Side-chain edits to a minibinder against a halobacterial CARDB protein

The target is a CARDB domain-containing protein from Halobacteria. Its site consists of several beta strands, one offering its backbone for pairing, and the adjoining loops.

Target sequence: MAGTGTPTDERCNVSFEEVTSSSVIEITQVVENNGALEVSYEANQTVNTVELTVGSQAMNTNQPVPKGTHVISIPTDQLENGSVTLRANNPENQTLAEYRINTTNCTEKG

Starting minibinder, 64 residues: MRTLEVMFINDNGIAFSHKITVDDDLDNDDIFKNSNGKPAYAIDEDGKPYLVWFEDGKFKYKEL

In silico complex, binder last:
């Protein structure tokens, strides 16, 4: 336990994990950059809706997402301390893939 | 290949940026022919404006 003597760093830390396994979308990177959380993902097919849930708020793309590499940028002052979910939904609004994005110290300014 | 930046705003007024990558071989036909989705504005990496929309489950875009 005590053998990991890393200096305390209050900077924003991010990680992600699969909640629902699927090849429809795949998160390739999540980083904080210039006051925004940048979620990079690969869409392996056209996806009817990509939904981002930040704390208690959900946001959807207004258009389907084409196959390809895409990035969603979320201002860090909108994060509710570590609870961000990315979902890919079909036209029937069924979730095909879901990722949880965990953040630490990403909502503090200064 | 080009990158289009689309803004979307939720019901609470929170604006998010969505940068999508599209191939040049995507359908660029007349955007007013079949208006099944809500059009949105986008900007490519050179600052050129685009209109993007959803049509019968397909992503479409056109340079303005």
């Amino acid at each position: 336990m005590a053998g990991t003597g890393t200096p305390t760093d209050e900077r924003c830390n991010v990680s992600f994990e699969e909640v629902t396994s699927s090849s429809v979308i795949e998160i390739t990177q999540v980083v904080e950059n210039n006051g925004a959380l940048e979620v990079s993902y690969e869409a392996n097919q056209t996806v009817n809706t990509v939904e981002l849930t930040v704390g208690s708020q959900a946001m959807n793309t207004n258009q389907p997402v084409p196959k390809g590499t895409h990035v969603i940028s979320i201002p860090t002052d909108q994060l509710e301390n570590g609870s961000v979910t990315l979902r890919a939904n079909n036209p029937e609004n069924q979730t095909l893939a879901e990722y949880r994005i965990n953040t630490t110290n990403c909502t503090e300014k200064g | 290949m080009r990158t289009l930046e689309v803004m979307f705003i939720n019901d609470n007024g929170i604006a998010f940026s969505h940068k999508i990558t599209v191939d040049d071989d995507l359908d660029n036909d007349d955007i007013f022919k079949n208006s099944n989705g809500k059009p949105a504005y986008a900007i490519d990496e050179d600052g050129k404006p685009y209109l993007v929309w959803f049509e019968d489950g397909k992503f479409k875009y056109k340079e303005l």

All structures and binding effects described here are computed predictions, not measurements.

Initially, the binder's second strand pairs with target Thr69, Val71 and Ser73, while binder Phe16 lies on a hydrophobic patch around target Met59. Each candidate is made from the running best, which begins as this design. Edited residues always belong to the binder.

The first candidate changes Ile14, which rests on target Gln78, to Tyr, and Phe59, which rests on target Pro66, to Ile. In silico, affinity declines relative to the running best. No reliable binding geometry emerges, so neither edit can be singled out, and both are dropped.

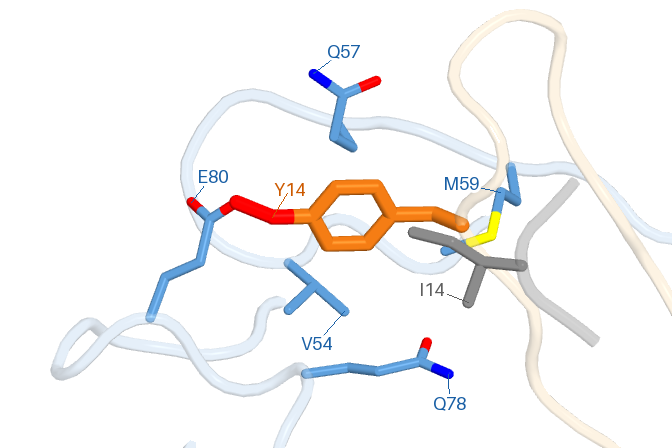
Ile14 to Tyr near target Gln57, Met59 and Gln78, with the old side chain gray, the new one orange and target residues blue. In every panel, a dashed line is a polar contact in that particular model; the text goes by what most predictions agree on, which may be fewer bonds.

The second changes Phe16 to Pro and Ile20 to Leu. Phe16 covers target Leu52, Val54, Met59, Ile74 and Pro75, and Ile20 meets target His70. The pair is predicted to weaken binding greatly, and the binder's placement becomes uncertain. Proline removes both an aromatic surface and a backbone NH, plausibly disturbing the pairing strand.

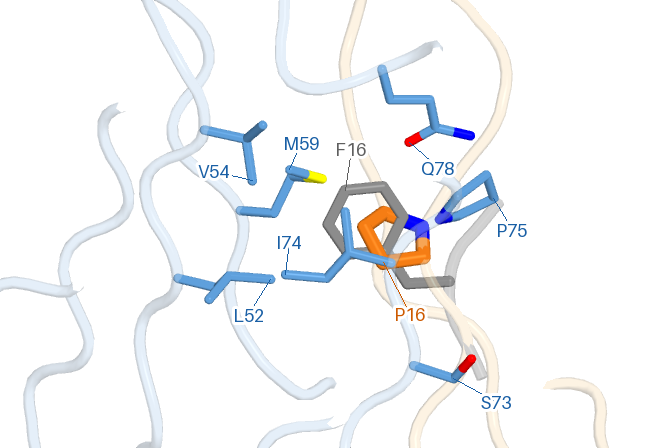
Phe16 to Pro among target Leu52, Val54, Met59 and Ile74.

Next come Ser17 to Trp, where the backbone pairs with target Ser73, and Phe59 to Val, against target Pro66. With these in place, the modelled binder falls far short of the running best. Its contacts are unresolved, but the indole may crowd the paired strands, or valine may cover the proline poorly.

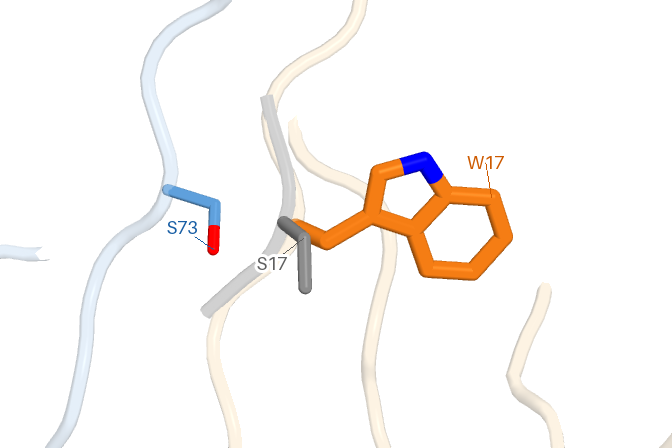
Ser17 to Trp beside target Ser73.

The fourth candidate combines Asn10 to Leu, Asn12 to Asp, Lys19 to Leu and Ala40 to Leu. Both asparagines hydrogen-bond to target Gln57, Asn10 also touches target Met59, Lys19 pairs with target Val71, and Ala40 grazes target Gln63. The predicted result is a much poorer binder with no settled placement. Leucine cannot replace the hydrogen bond of Asn10, which may contribute.

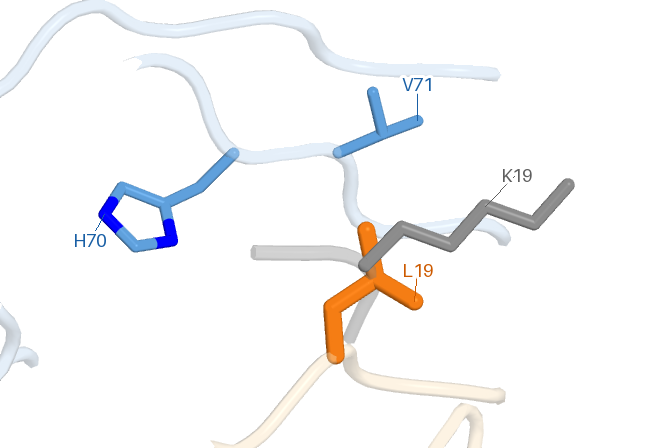
Lys19 to Leu beside target His70 and Val71.

The fifth changes Phe8 to Tyr, Ile14 to Phe and Lys38 to Glu. The old residues respectively touch target Met59, Gln78 and, faintly, Gln63. Carrying these edits, the binder is expected to bind more strongly, and it becomes the running best. Tyr8 lies against target Thr61 and Asn62 and hydrogen-bonds to target Gln63, while Phe14 spans target Gln57, Met59 and Gln78. The backbones of binder Glu38 and Ala15 gain hydrogen bonds to target Asn62 and Gln78, respectively. A hydroxyl probably suits the polar loop, and a broader ring the methionine, although no edit is isolated.

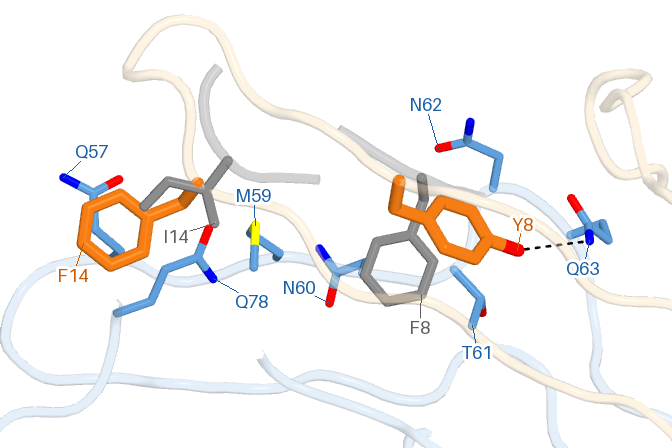
Phe8 to Tyr and Ile14 to Phe near target Met59, Asn62, Gln63 and Gln78.

On this background, Val6 goes to Tyr, Ser17 to Gln and Val52 to Asn. Both valines brush target Gln63, and Ser17 pairs with target Ser73. The computed verdict is strongly destabilizing for binding, with no dependable complex. Asparagine favors strands less than valine does, and a larger residue at position 17 may again fit badly.

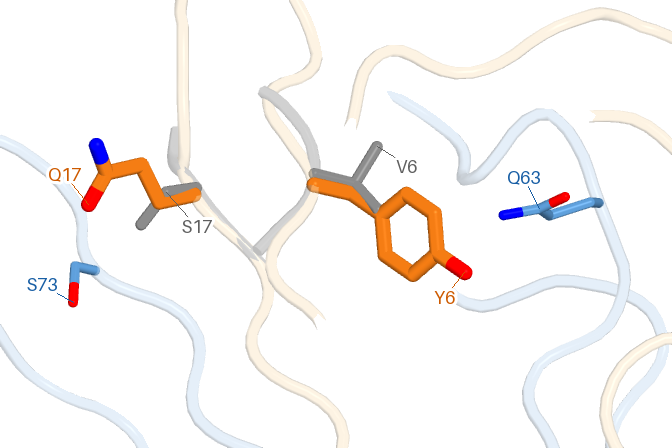
Ser17 to Gln and Val6 to Tyr with target Ser73 and Gln63.

The seventh candidate changes Tyr8 to Arg, Ser17 to Val, Phe32 to Ile and Phe59 to Trp. Tyr8 engages target Thr61 through Gln63, Ser17 target Ser73, and Phe59 target Pro66, while Phe32 covers target Thr46 through Asn48, Asn90 and Pro91. Computed affinity drops steeply. The binder cannot be placed with confidence, but altering three aromatic contacts together probably spoils the fit to the loops.

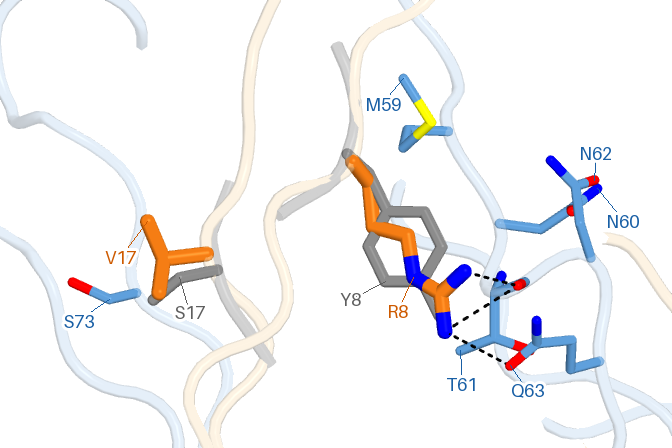
Tyr8 to Arg and Ser17 to Val near target Thr61, Asn62, Gln63 and Ser73.

The eighth changes Ile9 to Tyr, Thr21 to Ile, Ser35 to Trp and Ala40 to Asn. Ile9 has no lasting target contact, Thr21 hydrogen-bonds to target Thr69 and His70, Ser35 bonds to target Asn48, and Ala40 grazes target Gln63. The set is predicted to strengthen binding and is carried forward. Ile21 pairs backbones with target Thr69 and leans on it, Trp35 covers target Gln63 and Pro64, and Asn40 hydrogen-bonds to target Asn62 and Gln63. Tyr9 only skims target Met59. Added burial and polar pairing may outweigh the loss of the bond between binder Tyr8 and target Gln63.

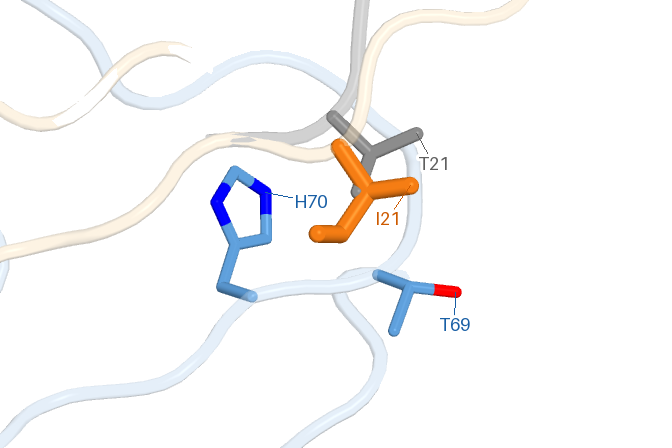
Thr21 to Ile beside target Thr69 and His70.

The ninth changes Phe16 to Pro, Ile20 to Leu and Phe54 to Tyr. Here Phe16 touches target Leu52 and Met59, Ile20 target His70, and Phe54 target Thr46, Pro64 and Pro66. In the prediction, this binder badly underperforms the running best and finds no clear position. The first two edits have already fared poorly together, so little can be inferred about Tyr54.

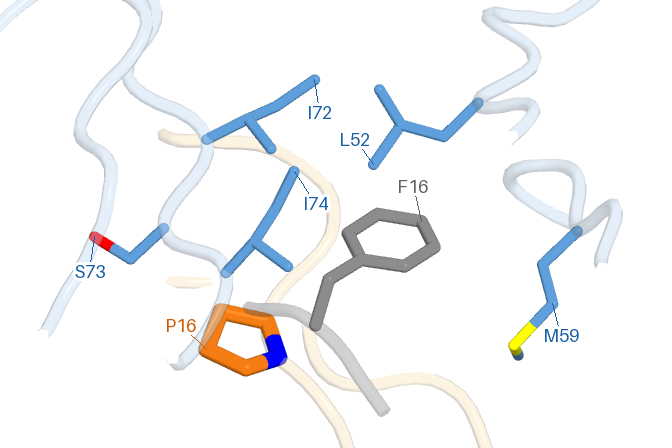
Phe16 to Pro, laid onto the earlier design's pose, near target Leu52, Met59 and Ile72.

The tenth changes Lys19 to Phe and Phe32 to Tyr. Lys19 pairs with and rests on target Val71, while Phe32 contacts target Thr46, Val47, Asn48, Pro64 and Pro91. The edits make a better predicted binder, which becomes the running best. Phe19 keeps the pairing and extends to target Ser73, perhaps because a ring covers the strand better than lysine does. Tyr32 retains the same neighbors, so its contacts explain no gain. Elsewhere, binder Tyr8 gains a hydrogen bond to target Asn62, and binder Asp27 meets target Lys67.

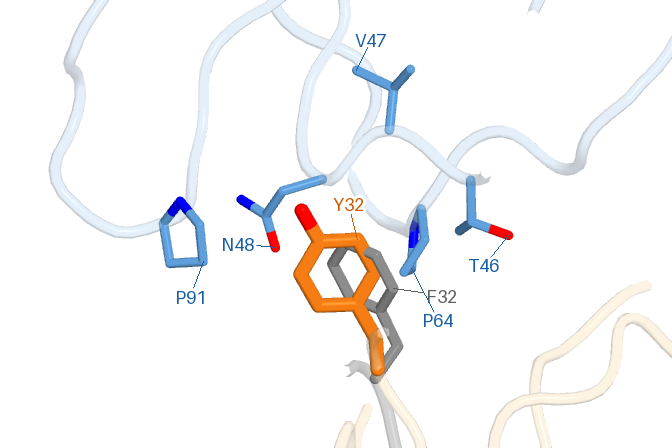
Phe32 to Tyr among target Thr46, Val47, Asn48, Pro64 and Pro91.

The eleventh changes Tyr8 to Phe, Phe19 to Lys, Ile21 to Lys and Tyr32 to Phe. Tyr8 bonds to target Asn62, Phe19 and Ile21 lie along the target's pairing strand, and Tyr32 sits by target Val47. The candidate is expected to bind far more weakly, and its geometry is uncertain. Losing the Tyr8 hydroxyl and replacing nonpolar strand residues with charged ones are plausible causes.

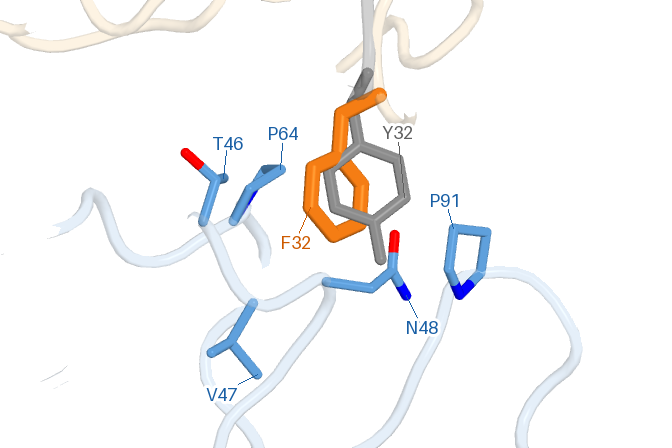
Tyr32 to Phe among target Thr46, Val47, Asn48, Pro64 and Pro91.

Next are Phe14 to Ile, Phe16 to Pro, Ile20 to Leu and Asn40 to Ala. Both rings adjoin target Met59, Ile20 touches target Pro66 and His70, and Asn40 bonds to target Asn62. The combination is computed to destabilize binding severely. No trustworthy arrangement results, though removing both rings and a polar anchor would plausibly thin the interface.

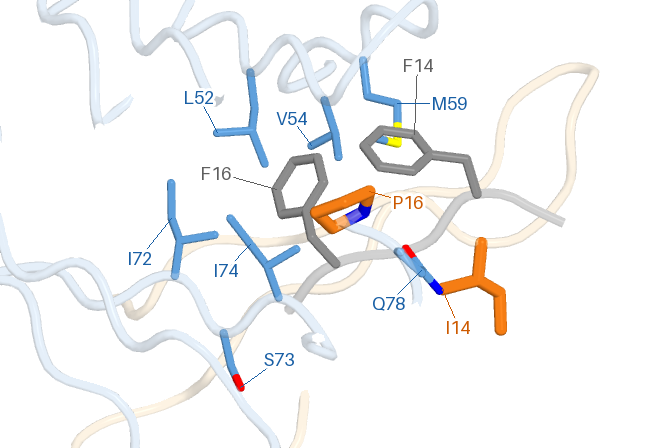
Phe16 to Pro and Phe14 to Ile near target Leu52, Val54, Met59 and Gln78.

The thirteenth candidate changes Tyr8 to Ile, Ile20 to Gln and Trp53 to Gln. Tyr8 covers target Met59, Thr61 and Asn62, Ile20 meets target Pro66 and His70, and Trp53 scarcely reaches target Gln63. In silico, affinity falls far below the running best, leaving the new contacts unknown. Lost packing may be responsible, possibly including packing by Trp53 within the binder.

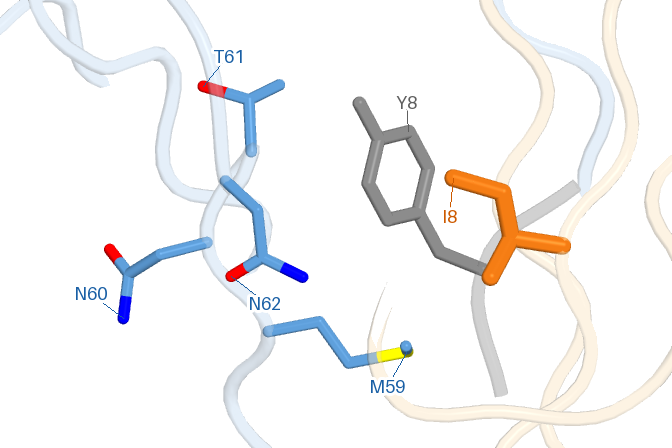
Tyr8 to Ile beside target Met59, Thr61 and Asn62.

The fourteenth changes Phe16, on target Leu52, Met59 and Ile72, to Pro, and Asn34, a loop residue with no persistent target contact, to Tyr. This greatly weakens predicted binding and yields no convincing complex. Since Ile20 is intact here, suspicion of the proline grows, although Tyr34 cannot be excluded.

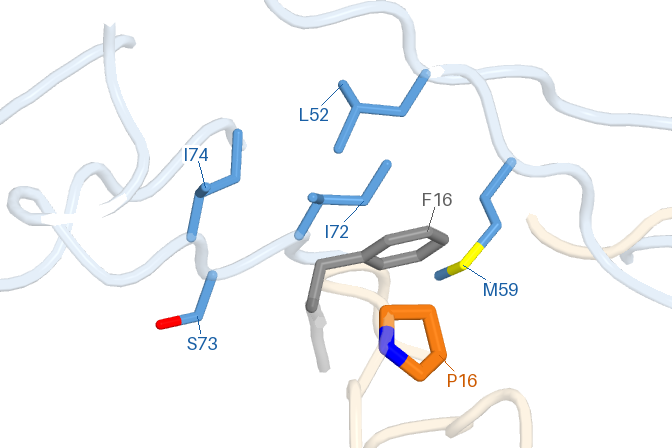
Phe16 to Pro, overlaid on the earlier design's pose, with target Leu52, Met59 and Ile72.

The fifteenth combines Phe14 to Ile and Phe16 to Pro, both around target Met59, with Phe19 to Lys, on target Val71 and Ser73, and Ile20 to Leu, on target Pro66 and His70. The modelled binder trails the running best by a wide margin. Ile14 and Pro16 still reach the hydrophobic patch and Leu20 keeps its neighbors, but Lys19 retains only backbone pairing, and binder Asn10 loses its bond to target Gln57. The smaller side chains probably cover the patch less completely.

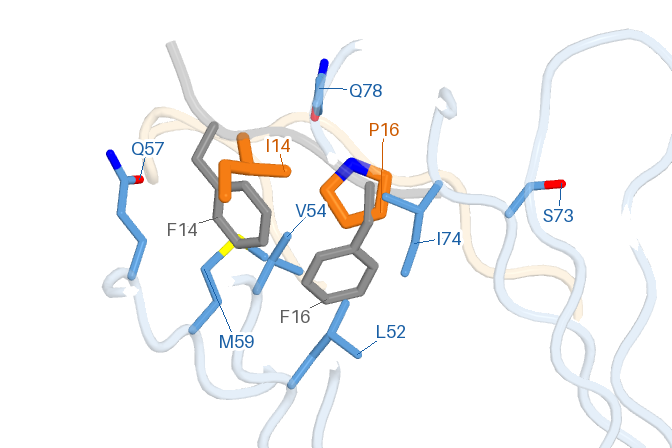
Phe16 to Pro and Phe14 to Ile near target Leu52, Val54, Gln57 and Met59.

The sixteenth changes only Phe19 to Lys, at target Val71 and Ser73, and Ile20 to Leu, at target Pro66 and His70. Together they make a much poorer predicted binder. Pairing with target Val71 survives, but Lys19 no longer reaches target Ser73 and Leu20 leaves target Pro66. The Tyr8 bond to target Asn62 also disappears. Because earlier running bests tolerate Lys19, the loss of beta-branched, strand-favoring isoleucine may share the blame.

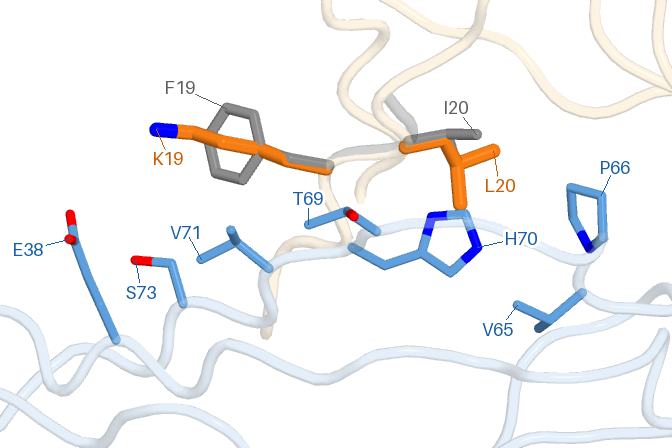
Phe19 to Lys and Ile20 to Leu with target Pro66, His70, Val71 and Ser73.

The seventeenth changes Tyr8 to Ala, Phe14 to Asn, Ala15 to Leu and Phe59 to Gly. Tyr8 and Phe14 adjoin target Met59, the Ala15 backbone bonds to target Gln78, and Phe59 touches target Pro66. Binding is expected to be far weaker. The binder sits differently, with Asn14 on target Thr69 and Leu15 touching target His70 and pairing with target Val71, while Ala8 and Gly59 make no lasting contact. The lost rings may help hold the strand in register.

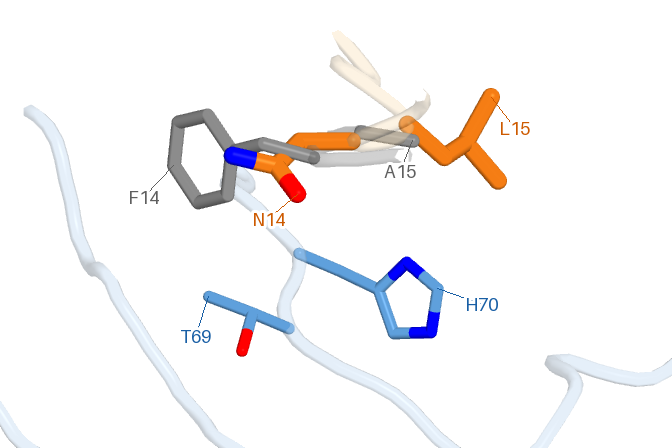
Phe14 to Asn and Ala15 to Leu near target Thr69 and His70, with the old binder laid onto the new pose.

The overall best is the tenth candidate, predicted to bind far better than the start through a confidently modelled interface. It carries Tyr8, Tyr9, Phe14, Phe19, Ile21, Tyr32, Trp35, Glu38 and Asn40.

Final sequence: MRTLEVMYYNDNGFAFSHFIIVDDDLDNDDIYKNWNGEPNYAIDEDGKPYLVWFEDGKFKYKEL

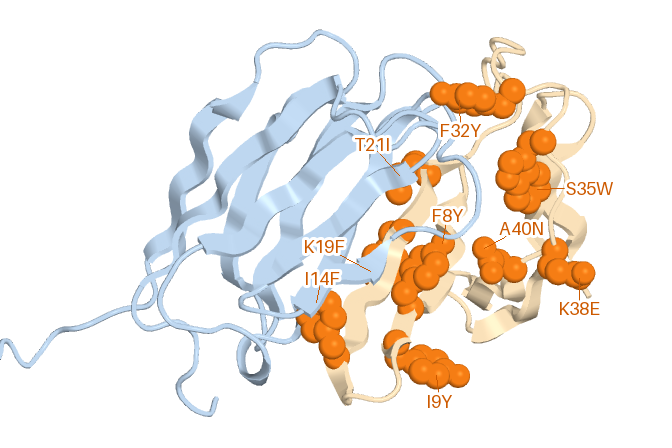
The final complex, with the target pale blue, the binder pale orange and side chains that differ from the start as orange spheres.

The predictions favor a binder strand whose positions 17, 19 and 21 pair with target Ser73, Val71 and Thr69, carrying a small serine at 17, an aromatic at 19 and isoleucines at 20 and 21. Along it, binder His18 hydrogen-bonds to target Tyr41 and His70, and binder Phe14 and Phe16 cover the patch around target Met59. Aromatics at binder positions 32, 35, 54 and 59 cover the loops around target Pro64 and Pro66. Polar partners complete the fit: binder Tyr8 and Asn40 for target Asn62, Asn10 for target Gln57, Asp29 for target Thr46, and Asp27 in a salt bridge with target Lys67.

Because every candidate bundles edits, these preferences remain inferences. The predictions disfavor combinations that put proline at 16, enlarge Ser17, replace Ile20 or Phe59, or strip the rings from positions 8, 14 and 19.